The target is the FMN-binding split barrel domain-containing general stress protein from Burkholderiales, possibly a single domain of it: MHKSTSKDLFDLVSEFDIAMLVTHSPNGMHARPMAIARLDVGMCTTYFVTDLNSIKVDEINANPHALVTFQGARKYASVSGELSILKDRELIEGMWKEMWKVWFPNGKSDPNIAILKFTAHEGEFWDNAGMQALKYVYSAAKAYISGTRPEPDKEQHSKVVLKQGK

The starting design is a 75-residue minibinder: QLSEEIKEEIKGLKTFEELMNFLIEYRKSVIAAQAKAKGVSYEEMKEATRKSEGAFPLMQNLFAMDKEFKRLQAQ

The site combines target strand residues I18, P33, M34 and A35 with a helical patch at E98, M99, K101, V102 and W103. The binder's helix 2 lies against that patch, while helix 4 covers the strands and reaches target M99 and W103. Binder R50, E53 and K67 form salt bridges with target D51, K56 and D17, respectively. All structures and outcomes here are computed predictions, not assay measurements. Each variant is made from, and compared with, the working design, meaning the best one so far.

What happens when the binder receives E53K and F56N?

Result: Predicted binding is weaker. Originally, E53 pairs with target K56, and F56 rests on target I18 and P33. The variant cannot be placed reliably, so charge repulsion and lost nonpolar contact are only possible causes.

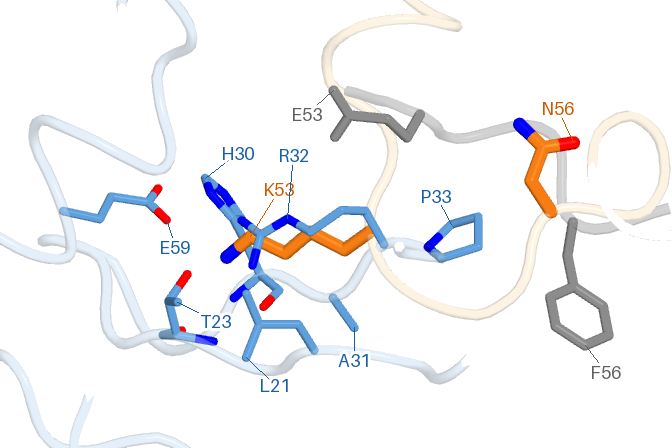
E53K and F56N, overlaid on the earlier pose near target H30, R32 and P33, with old side chains gray, new ones orange and target residues blue. Throughout, dashed lines are the polar contacts of just the one model drawn; the text goes by what most predictions agree on, which may be fewer bonds.

How does the binder fare with M20D and S52Q?

Result: The pair is expected to reduce affinity. Binder M20 lies against target M99 and K101, whereas loop residue S52 only grazes target R32 and P33. No dependable pose emerges, but burying a charged aspartate beside methionine could be costly.

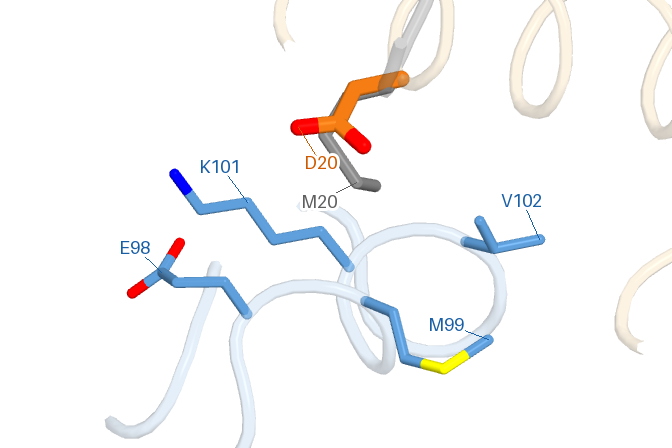
M20D beside target E98, M99, K101 and V102.

What do I24W and K67Y do?

Result: They are predicted to impair binding. I24 touches target V102, and K67 pairs with target D17. Tryptophan may be too bulky, and tyrosine cannot supply the positive charge, though the variant's placement is too uncertain to check either idea.

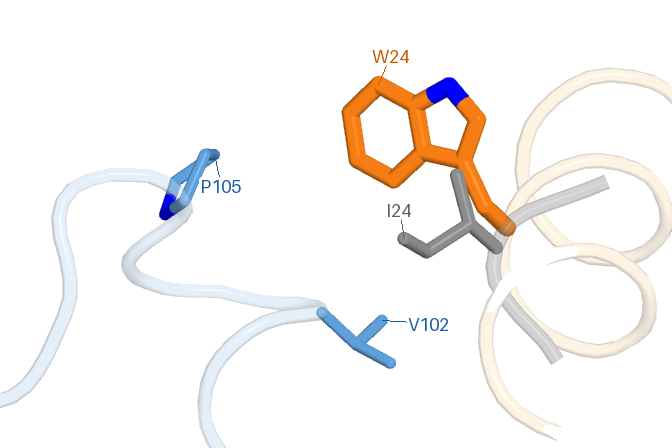
I24W near target V102 and P105.

What is the effect of E53D?

Result: Predicted binding is about the same, so E53 stays. The shorter aspartate lies against target K56 and keeps the salt bridge, suggesting that either acid suits this loop. Binder K51 gains a backbone hydrogen bond with target I55, without evident benefit.

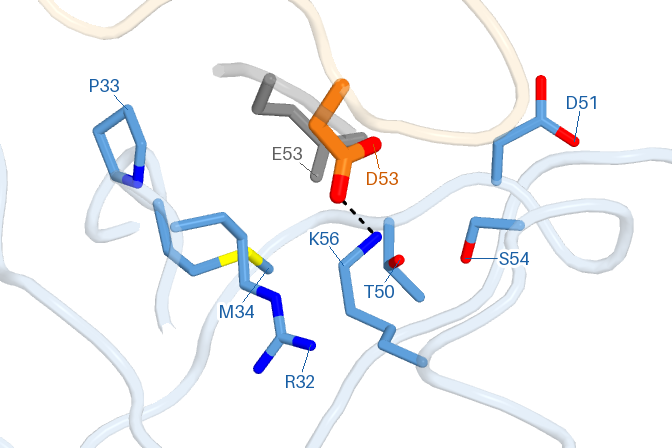
E53D among target residues including D51, S54 and K56.

How do K51E and A55F compare with the working design?

Result: They are expected to hurt. Binder K51 and A55 only brush target S54 and P33, respectively. Those light contacts do not explain the loss, and the variant has no trustworthy pose.

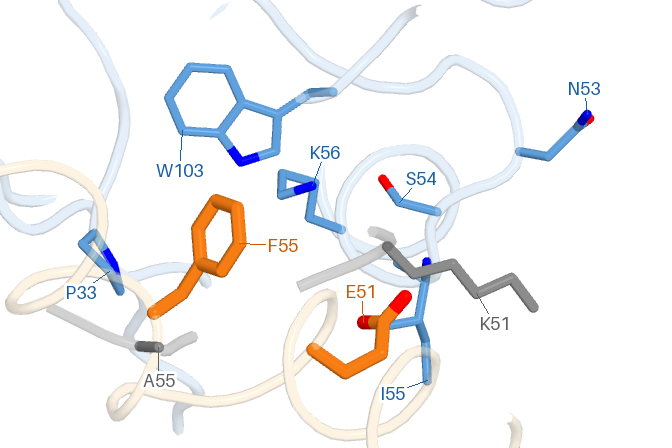
A55F and K51E, overlaid on the earlier pose near target P33, S54, K56 and W103.

What follows from M59I in helix 4?

Result: Expected affinity is essentially unchanged, and M59 stays. Methionine reaches target I18, P33, M34, A35 and W103, while the shorter, branched isoleucine gives up M34 and A35. Binder F56 also loses target I18. Gains elsewhere may compensate: binder L62 meets target V102, and binder K51 forms a backbone hydrogen bond with target I55.

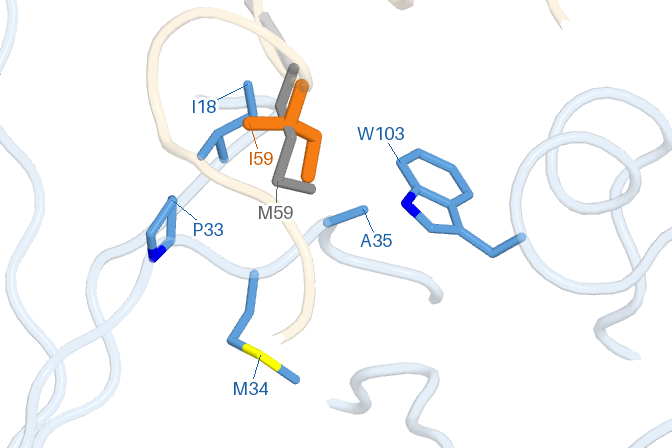
M59I with target I18, P33, M34, A35 and W103.

What if the binder's loop takes both S52G and E53D?

Result: Predicted binding holds about level, and neither substitution is kept. Both positions lose steady contact with the target, while the backbone bond from binder K51 to target I55 appears again. The salt bridge to target K56 therefore seems dispensable.

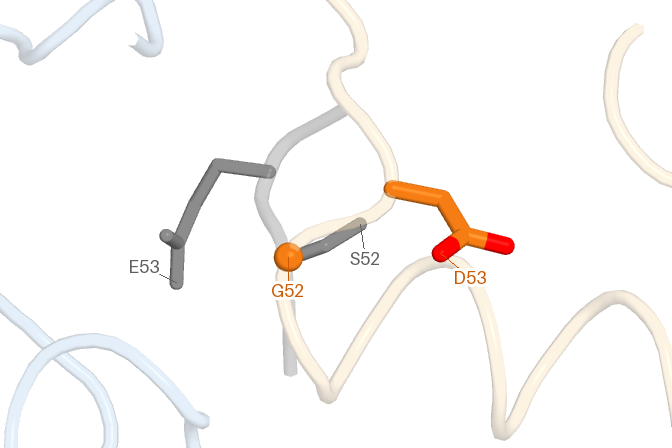
E53D and S52G, with the old binder overlaid on the new pose and no target residue close enough to draw.

How does the design respond to L23E and F56L?

Result: Affinity is expected to fall. L23 sits against target M99 and V102, a greasy surface that probably suits glutamate poorly. Leucine at 56 may also cover target I18 and P33 less well than a ring does. Without a reliable pose, both remain inferences.

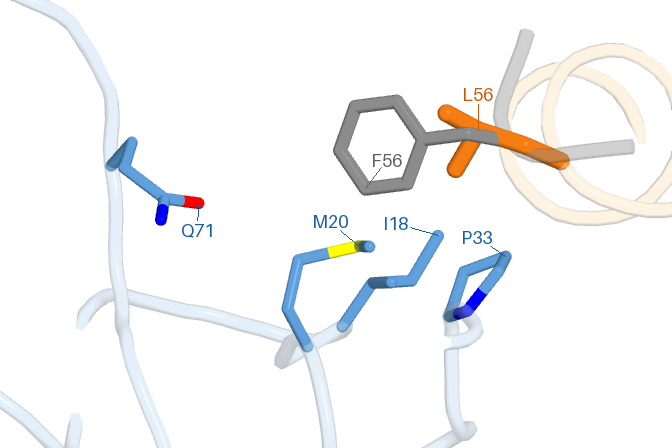
F56L near target I18, M20, P33 and Q71.

What does E53K do by itself?

Result: This substitution is predicted to impair binding, and no convincing pose is found. Since the salt bridge disappears harmlessly with S52G and E53D, the likelier problem is the added positive charge near target K56 and R32. Reversing a charge can cost more than losing its contact.

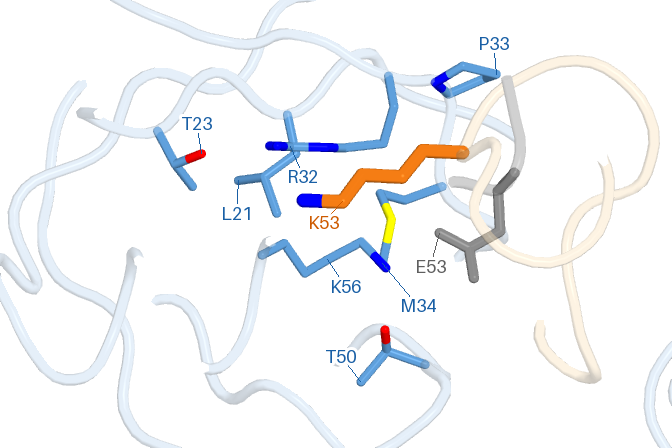
E53K, overlaid on the earlier pose near target R32, P33, M34 and K56.

What comes of F16R with L62K?

Result: Weaker binding is predicted. F16 lies against target E98, and L62 against target W103. Arginine might pair with E98, but lysine would put a charge where leucine covers an aromatic ring. The new arrangement is uncertain, and neither substitution can be singled out.

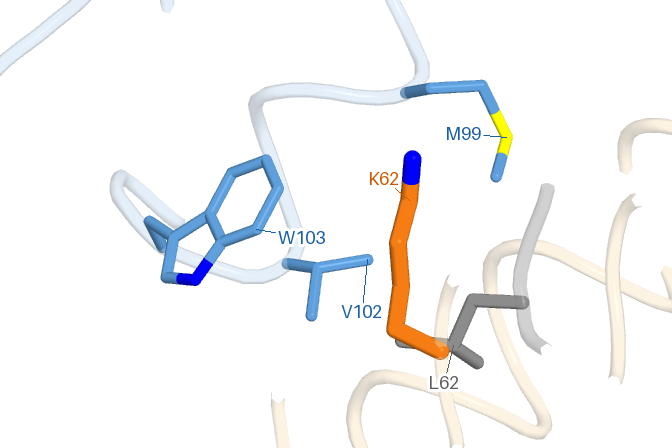
L62K beside target M99, V102 and W103.

What happens with F16Y and R50G?

Result: The pair is expected to enhance affinity and enters the working design. Tyrosine keeps the contact with target E98, while glycine in helix 3 gives up the salt bridge to target D51. The contacts do not explain the gain, and either substitution could be responsible.

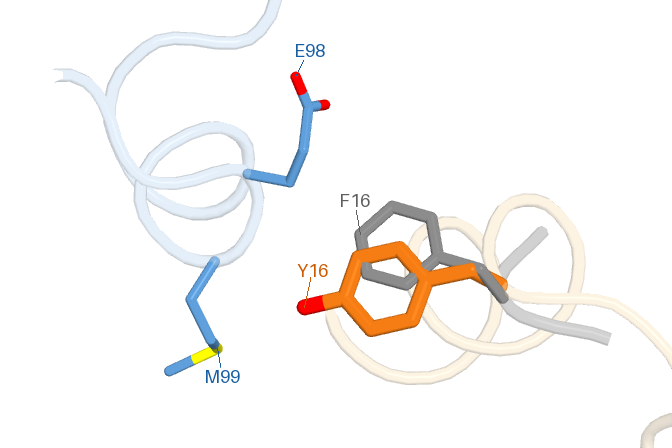
F16Y next to target E98 and M99.

How does this working design fare with M20I and S52G?

Result: Predicted binding is much stronger, and both are carried forward. Binder I20 touches target M99 as methionine did, G52 still only skims target R32 and P33, and binder A55 now settles onto P33. Isoleucine may fit the helical patch better, or glycine may let the loop adjust. S52G brought no predicted gain alongside E53D, which hints at M20I, but the background differs and neither is tested alone.

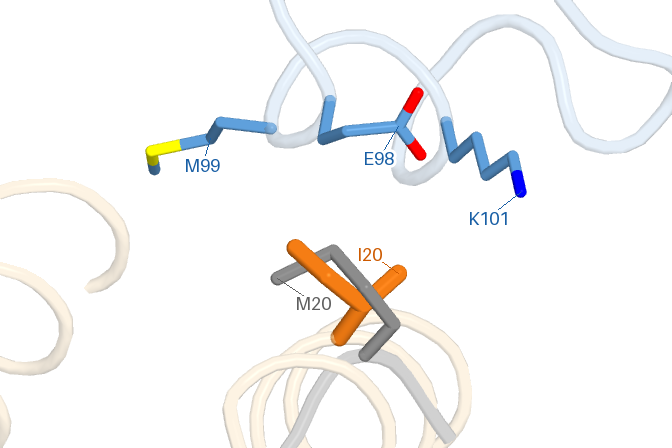
M20I beside target E98, M99 and K101.

What do L62F and F63V do to the design?

Result: They are expected to reduce affinity sharply. F62 keeps target W103 and adds V102. However, where F63 spans target D17, I18, A35, M99 and W103, valine reaches only D17 and I18. Binder A55 also leaves target P33. Valine is probably too small to link the strands with the helical patch.

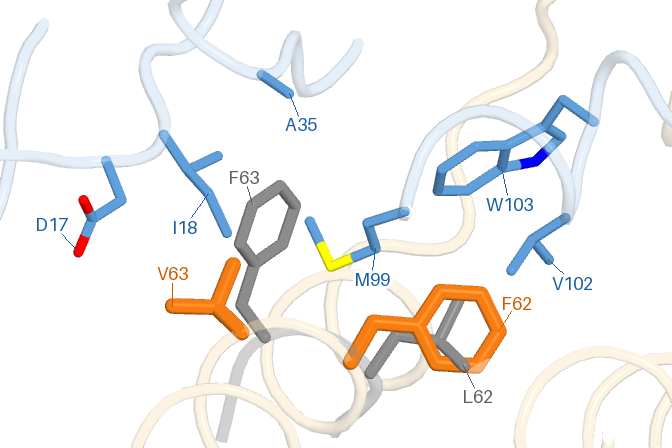
F63V and L62F with target D17, I18, A35, M99, V102 and W103.

What is the effect of F56Y?

Result: It is predicted to improve binding and joins the working design. Tyrosine covers target I18, M20 and P33, just as phenylalanine does in this background. Elsewhere, the backbone of binder G50 gains a hydrogen bond to target S54, and binder M59 loses target W103. The added hydroxyl has no evident bonding partner, so it may act by shifting how the binder sits.

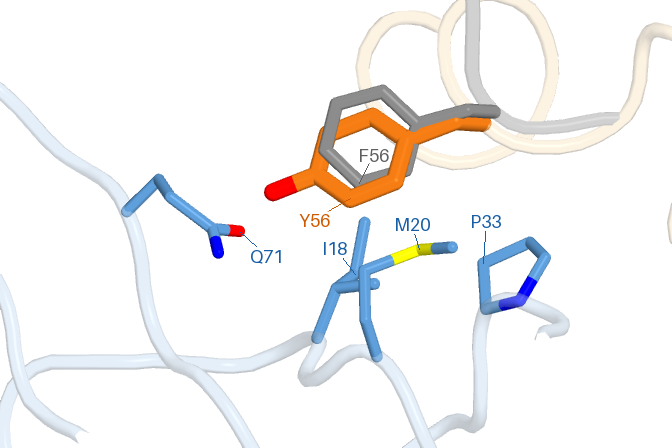
F56Y with target I18, M20, P33 and Q71.

What if helix 4 takes Q60M and F63L?

Result: Predicted binding is far weaker. Methionine touches target I18 as glutamine does. Leucine retains target D17, I18 and M99 but misses A35. Binder G50 loses its bond to target S54, although binder K51 now meets target I55. As with valine, the smaller side chain at 63 may leave space unfilled.

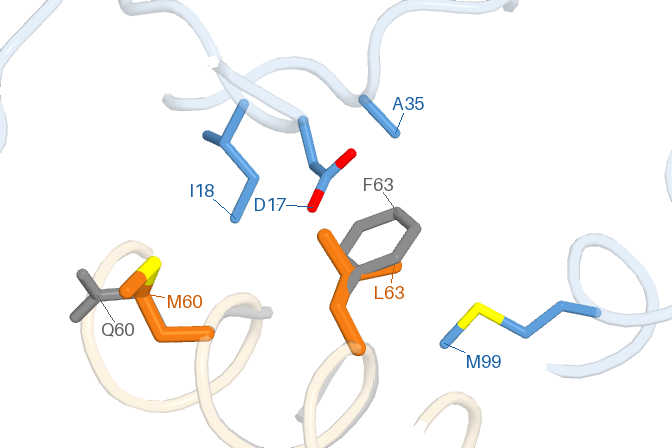
F63L and Q60M near target D17, I18, A35 and M99.

How do R27I and Y56F compare with the working design?

Result: They are expected to hurt. R27 in helix 2 stretches across target V102 and W103, whereas isoleucine reaches only V102. F56 keeps the ring's contacts, but binder G50 loses target S54 and binder L62 loses W103, while binder Y16 gains target M99. Undoing F56Y could explain the decline, so the cost of R27I is uncertain.

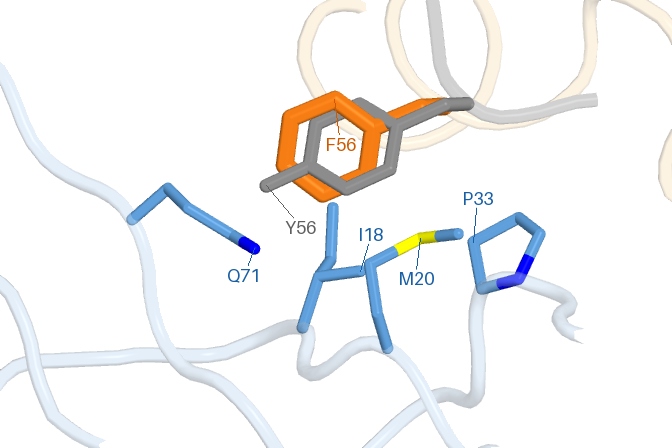
Y56F with target I18, M20, P33 and Q71.

What follows from K51E with A55V?

Result: The pair is predicted to impair binding. Position 51 trades glancing contacts with target H30, R32, N53 and S54 for one with K56. Valine, although larger than alanine, makes less contact with target P33. Binder R27 loses target W103, and the bond from binder G50 to target S54 disappears, suggesting a less snug fit.

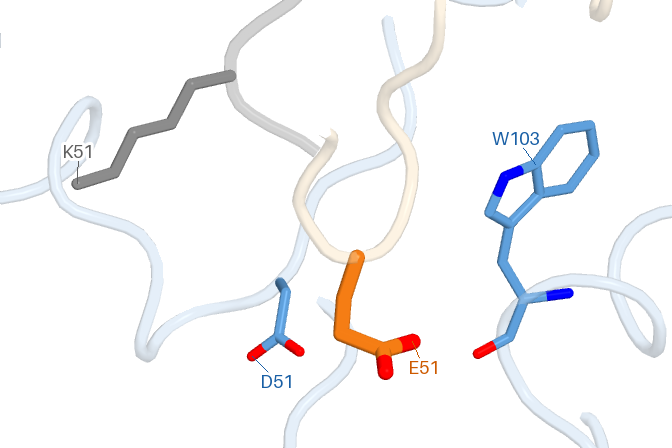
K51E, with the old binder overlaid on the new pose and target D51 and W103 drawn.

How does the design respond to L23V and F63V?

Result: A large drop in affinity is expected. V23 keeps target M99 and V102, but V63 loses target A35 and M99. Contacts along helix 2 also change: binder R27 leaves target V102 and W103, binder I20 moves from target M99 to E98, and binder L19 picks up M99. Every variant that shrinks F63 fares far worse in the predictions, which implicates that ring, although each carries a second substitution.

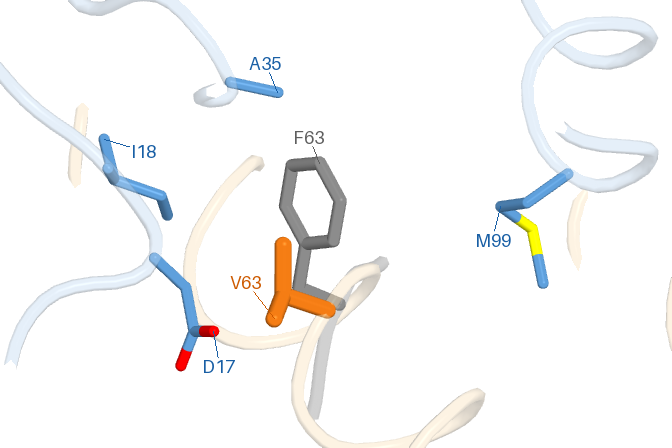
F63V beside target D17, I18, A35 and M99.

The best design overall carries F16Y, M20I, R50G, S52G and F56Y, has a confidently modelled interface, and is predicted to bind much more strongly than the start: QLSEEIKEEIKGLKTYEELINFLIEYRKSVIAAQAKAKGVSYEEMKEATGKGEGAYPLMQNLFAMDKEFKRLQAQ

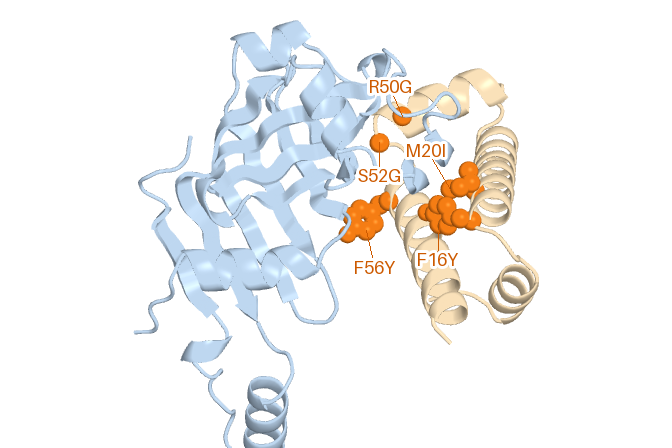
The whole final complex, with the target pale blue, the binder pale orange and side chains that differ from the start as orange spheres.

The predictions favor a binder that covers the target's strands and helical patch with a largely nonpolar face. On helix 4, that means phenylalanine at 63 to span target I18, A35 and M99, and tyrosine at 56 over target I18, M20 and P33. Position 59 accepts methionine or isoleucine. The favored design also keeps a small A55 against target P33, L62 against target W103 and K67 paired with target D17, though these are only varied alongside other substitutions.

On helix 2, the favored combination is Y16 against target E98, aliphatic I20 and L23 against target M99, and the long R27 across target V102 and W103. Glycines at binder positions 50 and 52 accompany predicted gains, and the salt bridges to target D51 and K56 appear optional. The predictions argue against lysine at binder position 53 and, on the evidence of paired substitutions, against glutamate at 51, new charges at 20, 23 or 62, and above all a smaller side chain at 63.